Designing a minibinder against a dinitrogenase iron-molybdenum cofactor biosynthesis domain-containing protein

The target, from Thermoproteota: MIQMLIAVSTTKPGGLGARVSHVFETSPTITFIDSDTMSEVEVVEVKTGFFGSNAVQIVLERGANVLITGMLNPISYSYLAQGGVMVVPGATGLTAEEAVNRFVSGQQVQQVPMPQAPQMPPTMPYPPFMQQPQRTFPIPMMPPFDRERRREMLEYQKWMIEKQLEIMEKQKELLEKQLLRIKKLLEEMED

The starting 65-residue binder: EDIGEILERALEKAERKGSKELAIDAYALMYALANGVYPESEEEWEEVRRKGEEMYEEYRREAAQ

Folding the sequences together gives this model.
Amino acid sequence: MIQMLIAVSTTKPGGLGARVSHVFETSPTITFIDSDTMSEVEVVEVKTGFFGSNAVQIVLERGANVLITGMLNPISYSYLAQGGVMVVPGATGLTAEEAVNRFVSGQQVQQVPMPQAPQMPPTMPYPPFMQQPQRTFPIPMMPPFDRERRREMLEYQKWMIEKQLEIMEKQKELLEKQLLRIKKLLEEMED
Amino acid sequence: EDIGEILERALEKAERKGSKELAIDAYALMYALANGVYPESEEEWEEVRRKGEEMYEEYRREAAQ
């Protein structure tokens, strides 16, 4: 193979000497490597928030042919595969350079990538919905000519805002629970 | 500091110290973030920790080659 752009999910600071991250979706960086020169093309920082990360988008937008990573979930795998990216999981513990060398050396063997994703949890909380403000009117009402229709429209808008606030409060509660779990992890790291 | 960095550091520390529990908690949080899971109850959180244990054991198998 002569002209592949290989993405590797890596720990900070990224680059050829960085380790392959354990989980693709929480990787701090993605390192892009040219298979012909075995040189670093780019290191992209990835922001992982509670609402997800843009790791899949970064890999696809850069036009990578291959992703080398640790574990990843089946949804990310599906998006990458649909975008023409060959996913090579199970590389945790290697440096990016070692992982790419291993891949290039084994190129003639058909790779059957299987998502080795953990089992889905029994219940998945609805992801926090904080999209752009919804267009608030599914059908425009045209009450420009009397106060009663204007009042009804304002009452409807008030109801919509109140429902949005309820959703945001639930989202806040869930995030606060995850924050406590992260704080407990940080305490465990100090042990 | 980004949560992904924190979790990777937690796994590095867990390996250096030989702490299975730290590794499982870190993998559980990685699992939750990767899959958009927000456990409400302790029972749901324990299920996520079981996924973290599966990830820990998978990593150990791969590391042993």

Every structure and binding outcome here is computed, not measured.

If the binder's alanine 10 went to phenylalanine, leucine 22 to tyrosine and tyrosine 59 to glutamine, would binding suffer? Prediction: yes, severely. Ala10 and Leu22 originally rest against the target's Leu185 and Met189, and Tyr59 against its His22 and Thr92. The new design cannot be placed reliably. Two added rings may crowd one patch, but no swap is tested alone. The starting binder remains the template for further swaps.

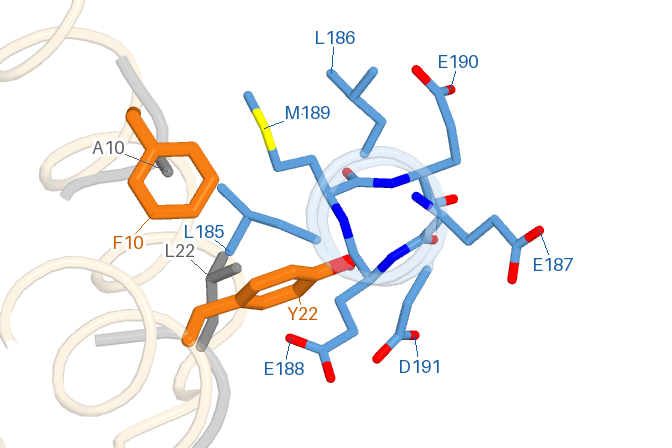
Leucine 22 to tyrosine and alanine 10 to phenylalanine, overlaid on the earlier pose near the target's Leu185 and Met189, with old side chains gray, new ones orange and target residues blue. Here and below, any dashes link polar atoms that lie close in one sampled model; the description keeps to bonds found in a majority of the models.

How does glutamate 12 to aspartate affect the bound state? Prediction: it is essentially unaltered. Neither side chain keeps steady contact with the target, and the charge is conserved. The template stays.

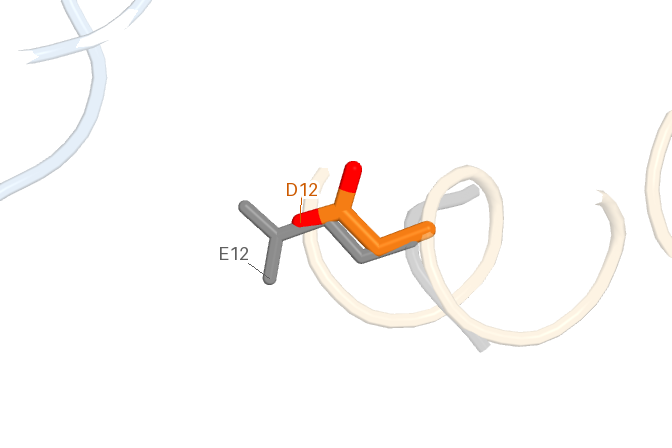
Glutamate 12 to aspartate, with no target residue close enough to draw.

Do glutamate 5 to phenylalanine, glutamate 40 to methionine and tyrosine 59 to phenylalanine damage the interface? Prediction: yes, binding likely suffers. Phe5 still touches the target's Lys12 but cannot form the old salt bridge. Met40 gives up Glu40's contacts with the target's Lys170, Leu174 and Lys177, while Phe59 adds one with its Met71. The pose also shifts, making blame hard to assign. The template is unchanged.

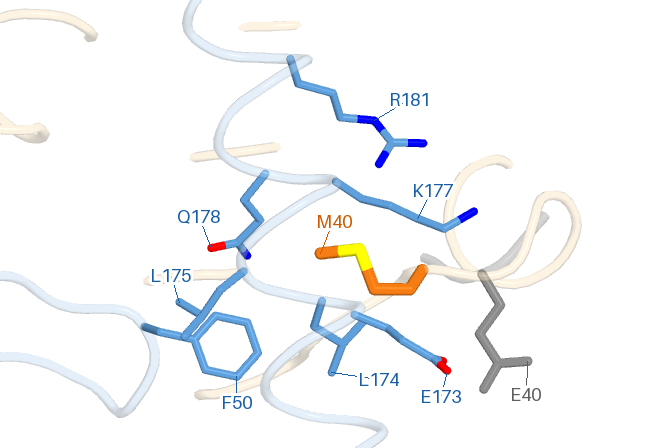
Glutamate 40 to methionine, near the target's Leu174, Lys177 and Arg181.

Is glutamate 62 to glutamine an affinity-maturing change? Prediction: yes, it matures affinity. In the binder's third helix, Glu62 only grazes the target's Gly90, whereas Gln62 hydrogen-bonds to the backbone there and at Thr92. An amide can donate hydrogen bonds that a carboxylate cannot, which may explain the gain. This design becomes the template.

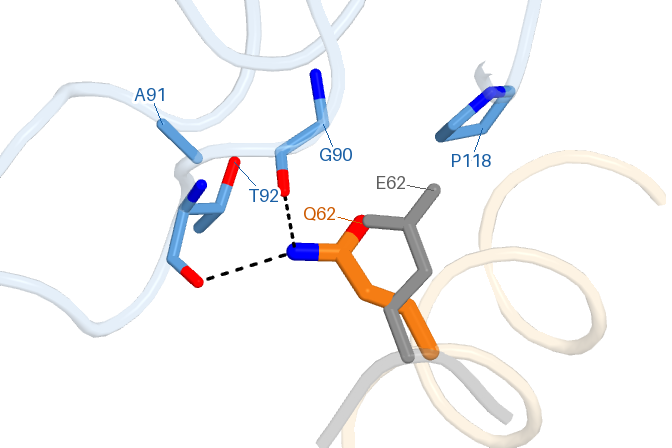
Glutamate 62 to glutamine, beside the target's Gly90 and Thr92.

With aspartate 25 to alanine, alanine 34 to serine and glutamate 40 to valine, would binding suffer? Prediction: no, it would improve greatly. Asp25 sits near the target's like-charged Glu188, while Ala25 packs against its Ile182. Ser34 keeps alanine's contacts. Val40 trades the salt bridge with the target's Lys170 for packing on its Gln171, so that bridge looks dispensable. Relief of repulsion plausibly helps, but the swaps arrive together and the pose shifts. All three enter the template.

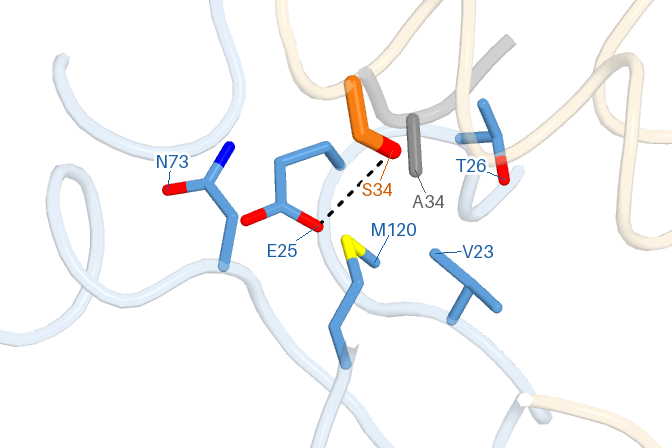
Alanine 34 to serine, near the target's Glu25, Asn73 and Met120.

What do glutamate 8 to leucine, tyrosine 27 to leucine and glutamate 58 to leucine do to the bound state? Prediction: it is strongly destabilised. Glu8 hydrogen-bonds to the target's His22 and Val23, Tyr27 packs against that same pair, and Glu58 lies on its Pro118 and Gln119. No dependable pose emerges afterwards. A leucine side chain cannot hydrogen-bond, which makes position 8 a suspect. The template stands.

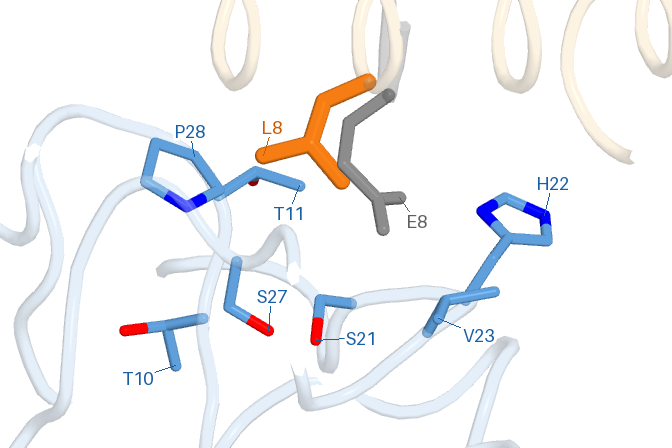
Glutamate 8 to leucine, overlaid on the earlier pose near the target's Ser21, His22 and Val23.

Does glutamate 21 to arginine damage the interface? Prediction: yes, binding likely suffers badly. In the second helix, Glu21 forms a salt bridge with the target's Arg181 and packs on its Leu185. Arg21 holds neither contact, probably because two positive charges now face each other. The template keeps glutamate.

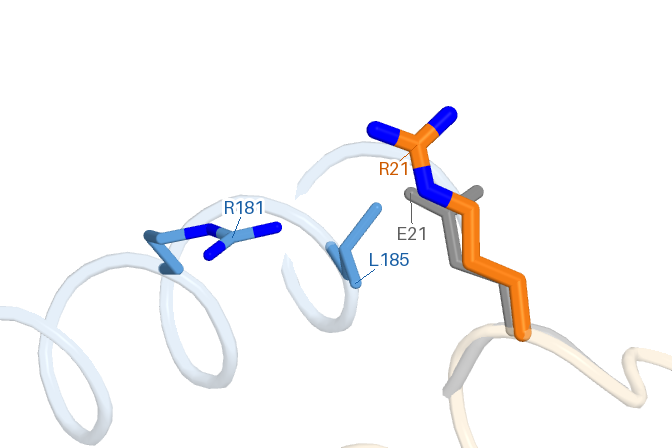
Glutamate 21 to arginine, near the target's Arg181 and Leu185.

Would glutamine 65 to lysine count as affinity maturation? Prediction: no, affinity stays about flat. This is the binder's C-terminal residue, and neither version settles against the target. The swap is not kept.

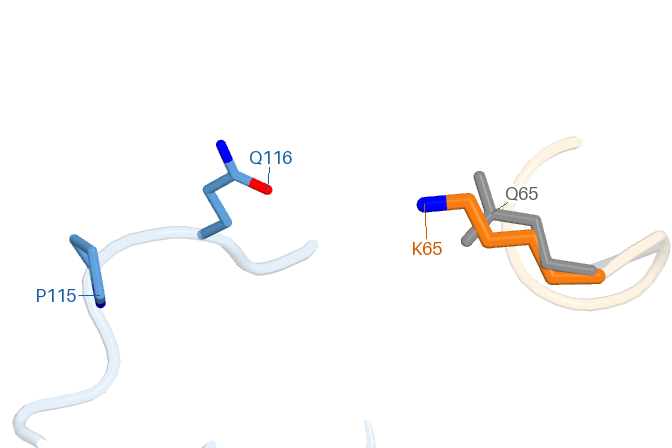
Glutamine 65 to lysine, near the target's Pro115 and Gln116.

If tyrosine 38 went to methionine, would binding suffer? Prediction: no, it would hold roughly steady. Both versions of this loop residue pack against the target's Phe51, Gln171 and Leu175, and both keep a backbone hydrogen bond to Gln171. Hydrophobic bulk seems to suffice without a ring. The template retains tyrosine.

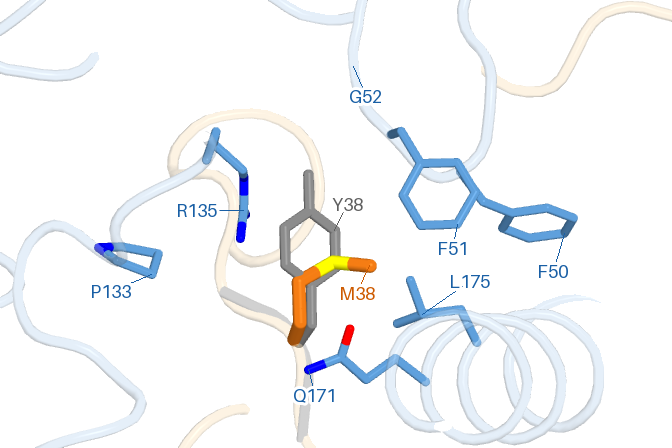
Tyrosine 38 to methionine, near the target's Phe51, Gln171 and Leu175.

How do arginine 9 to tyrosine, leucine 11 to asparagine and valine 40 to glutamine affect the bound state? Prediction: it is greatly destabilised. Tyr9 packs on the target's Leu186, which arginine only brushes. Asn11 still meets the target's His22, and Gln40 adds a backbone hydrogen bond to its Lys170. These local contacts do not explain the drop, though the binder's Asp2 does let go of the target's Lys47 and Thr48. The template stays.

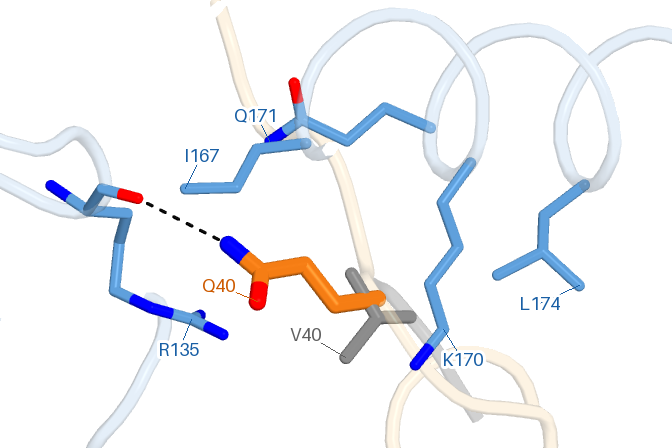
Valine 40 to glutamine, near the target's Lys170, Gln171 and Leu174.

Do tyrosine 27 to glutamate, leucine 33 to tyrosine and glutamate 44 to glutamine harm the interface? Prediction: yes, binding likely suffers heavily. In the template, Tyr27 covers the target's His22 and Val23, Leu33 fits against its Thr26 and Phe50, and Glu44 skims its Phe129. The new design has no convincing placement. Losing the ring at 27 or overfilling 33 could be responsible. None of the swaps is kept.

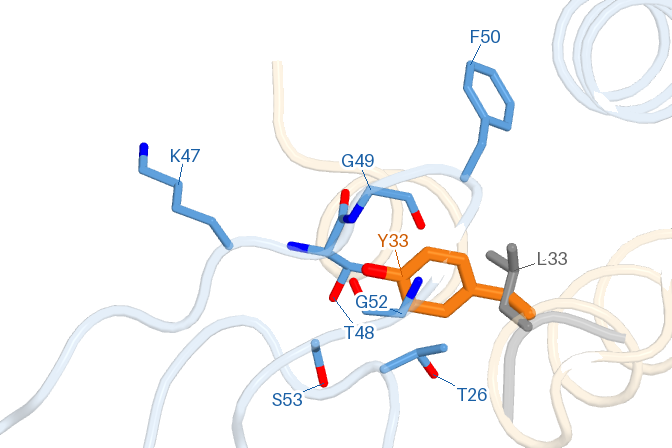
Leucine 33 to tyrosine, overlaid on the earlier pose near the target's Thr26 and Phe50.

Is tryptophan 45 to asparagine an affinity-maturing swap? Prediction: no, it erodes affinity. Trp45 packs on the target's Leu174 and Gln178 and hydrogen-bonds to the latter. The much smaller asparagine hardly reaches Gln178, and the binder's Glu42 loses its salt bridge to the target's Lys177. The ring's reach appears to matter, and the template keeps it.

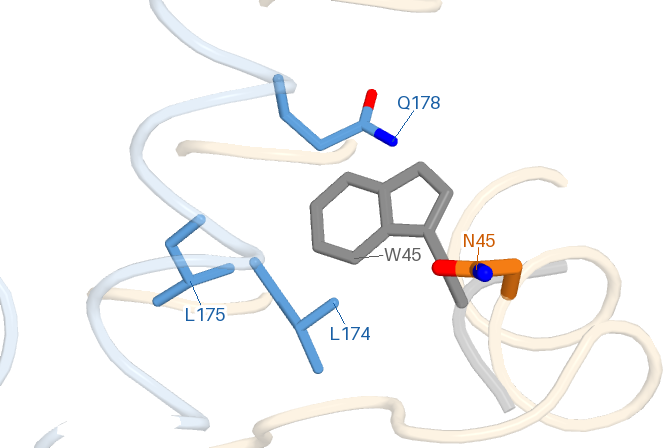
Tryptophan 45 to asparagine, near the target's Leu174 and Gln178.

If glutamate 44 became arginine, would binding suffer? Prediction: yes, it would weaken. Glu44 has only a glancing contact with the target's Phe129, and Arg44 has no steady partner. So small a difference leaves the result unexplained. The template is unchanged.

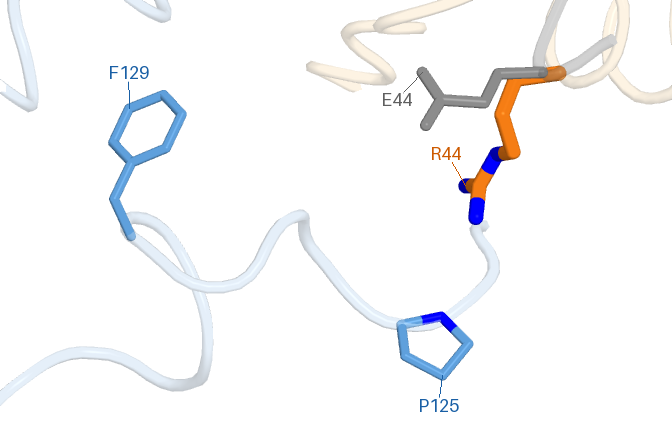
Glutamate 44 to arginine, near the target's Pro125 and Phe129.

What is the impact of lysine 17 to glutamine, glutamate 21 to leucine and tyrosine 31 to phenylalanine on the bound state? Prediction: it is sharply destabilised. Gln17 adds a hydrogen bond to the backbone of the target's Glu190. Leu21 stays on the target's Leu185 but forfeits the Arg181 salt bridge. Phe31, lacking a hydroxyl, loses tyrosine's hydrogen bond to the backbone of the target's Pro122 and its packing on Met120 and Pro121. The pose shifts, and either loss could contribute. The template stands.

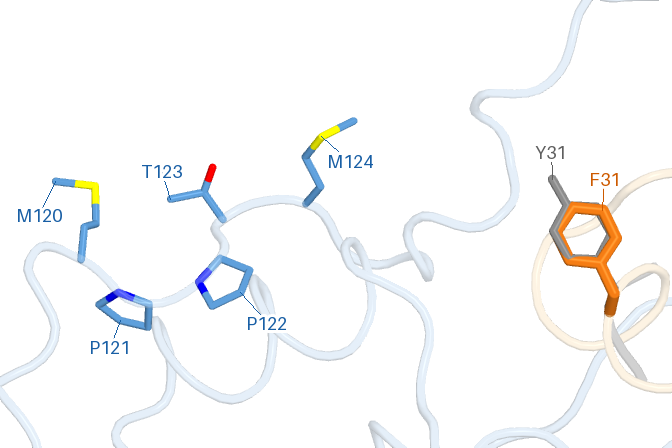
Tyrosine 31 to phenylalanine, near the target's Met120, Pro121 and Pro122.

Do alanine 10 to methionine, leucine 22 to isoleucine and tyrosine 59 to tryptophan damage the interface? Prediction: yes, likely severely. Beforehand, Ala10 touches the target's Leu186, Leu22 its Leu185 and Met189, and Tyr59 its His22 and Thr92. Afterwards the binding position is uncertain. As in the first design, position 10 grows, hinting at limited room, but the other swaps could equally be at fault. The template stays.

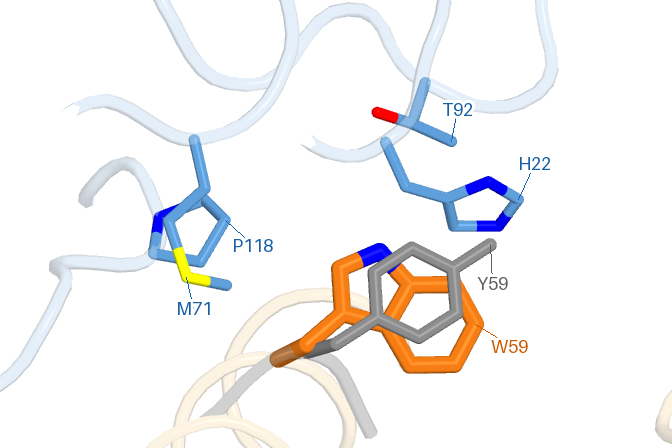
Tyrosine 59 to tryptophan, overlaid on the earlier pose near the target's His22, Met71 and Thr92.

The best design carries glutamate 62 to glutamine, aspartate 25 to alanine, alanine 34 to serine and glutamate 40 to valine. It has a confidently modelled interface and is predicted to bind far better than the starting binder.

Its sequence: EDIGEILERALEKAERKGSKELAIAAYALMYALSNGVYPVSEEEWEEVRRKGEEMYEEYRRQAAQ

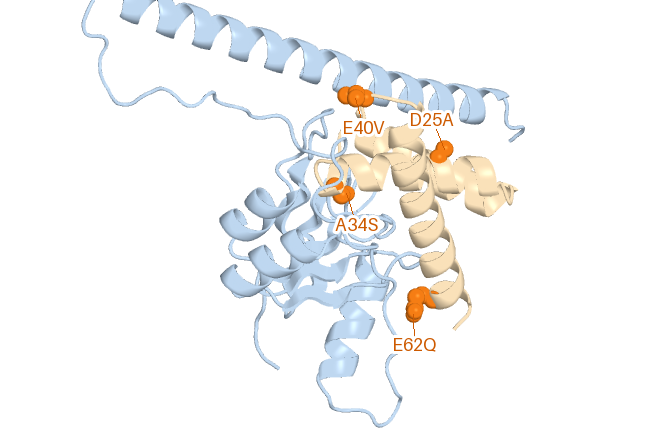
The final complex, with the target pale blue, the binder pale orange and the changed side chains as orange spheres.

Along the target's helix, the predictions favor a binder with glutamate at 21 to pair with Arg181, tryptophan at 45 against Leu174 and Gln178, and tyrosine or methionine at 38. They also favor neutral glutamine over glutamate at 62, although in the final pose it rests on the target's Pro118 without its earlier hydrogen bonds.

Less certainly, since these positions change only in groups, they favor small residues at 10 and 25 and leucines at 22 and 33. The same caution applies to keeping Glu8, Tyr27 and Tyr59 around the target's His22, and Tyr31 bonded to its proline-rich loop. Positions 12 and 65 tolerate the swaps tried. The changes to avoid are arginine at 21 or 44, a small polar residue at 45 and, tentatively, extra bulk against the target's hydrophobic patch at Leu185, Leu186 and Met189.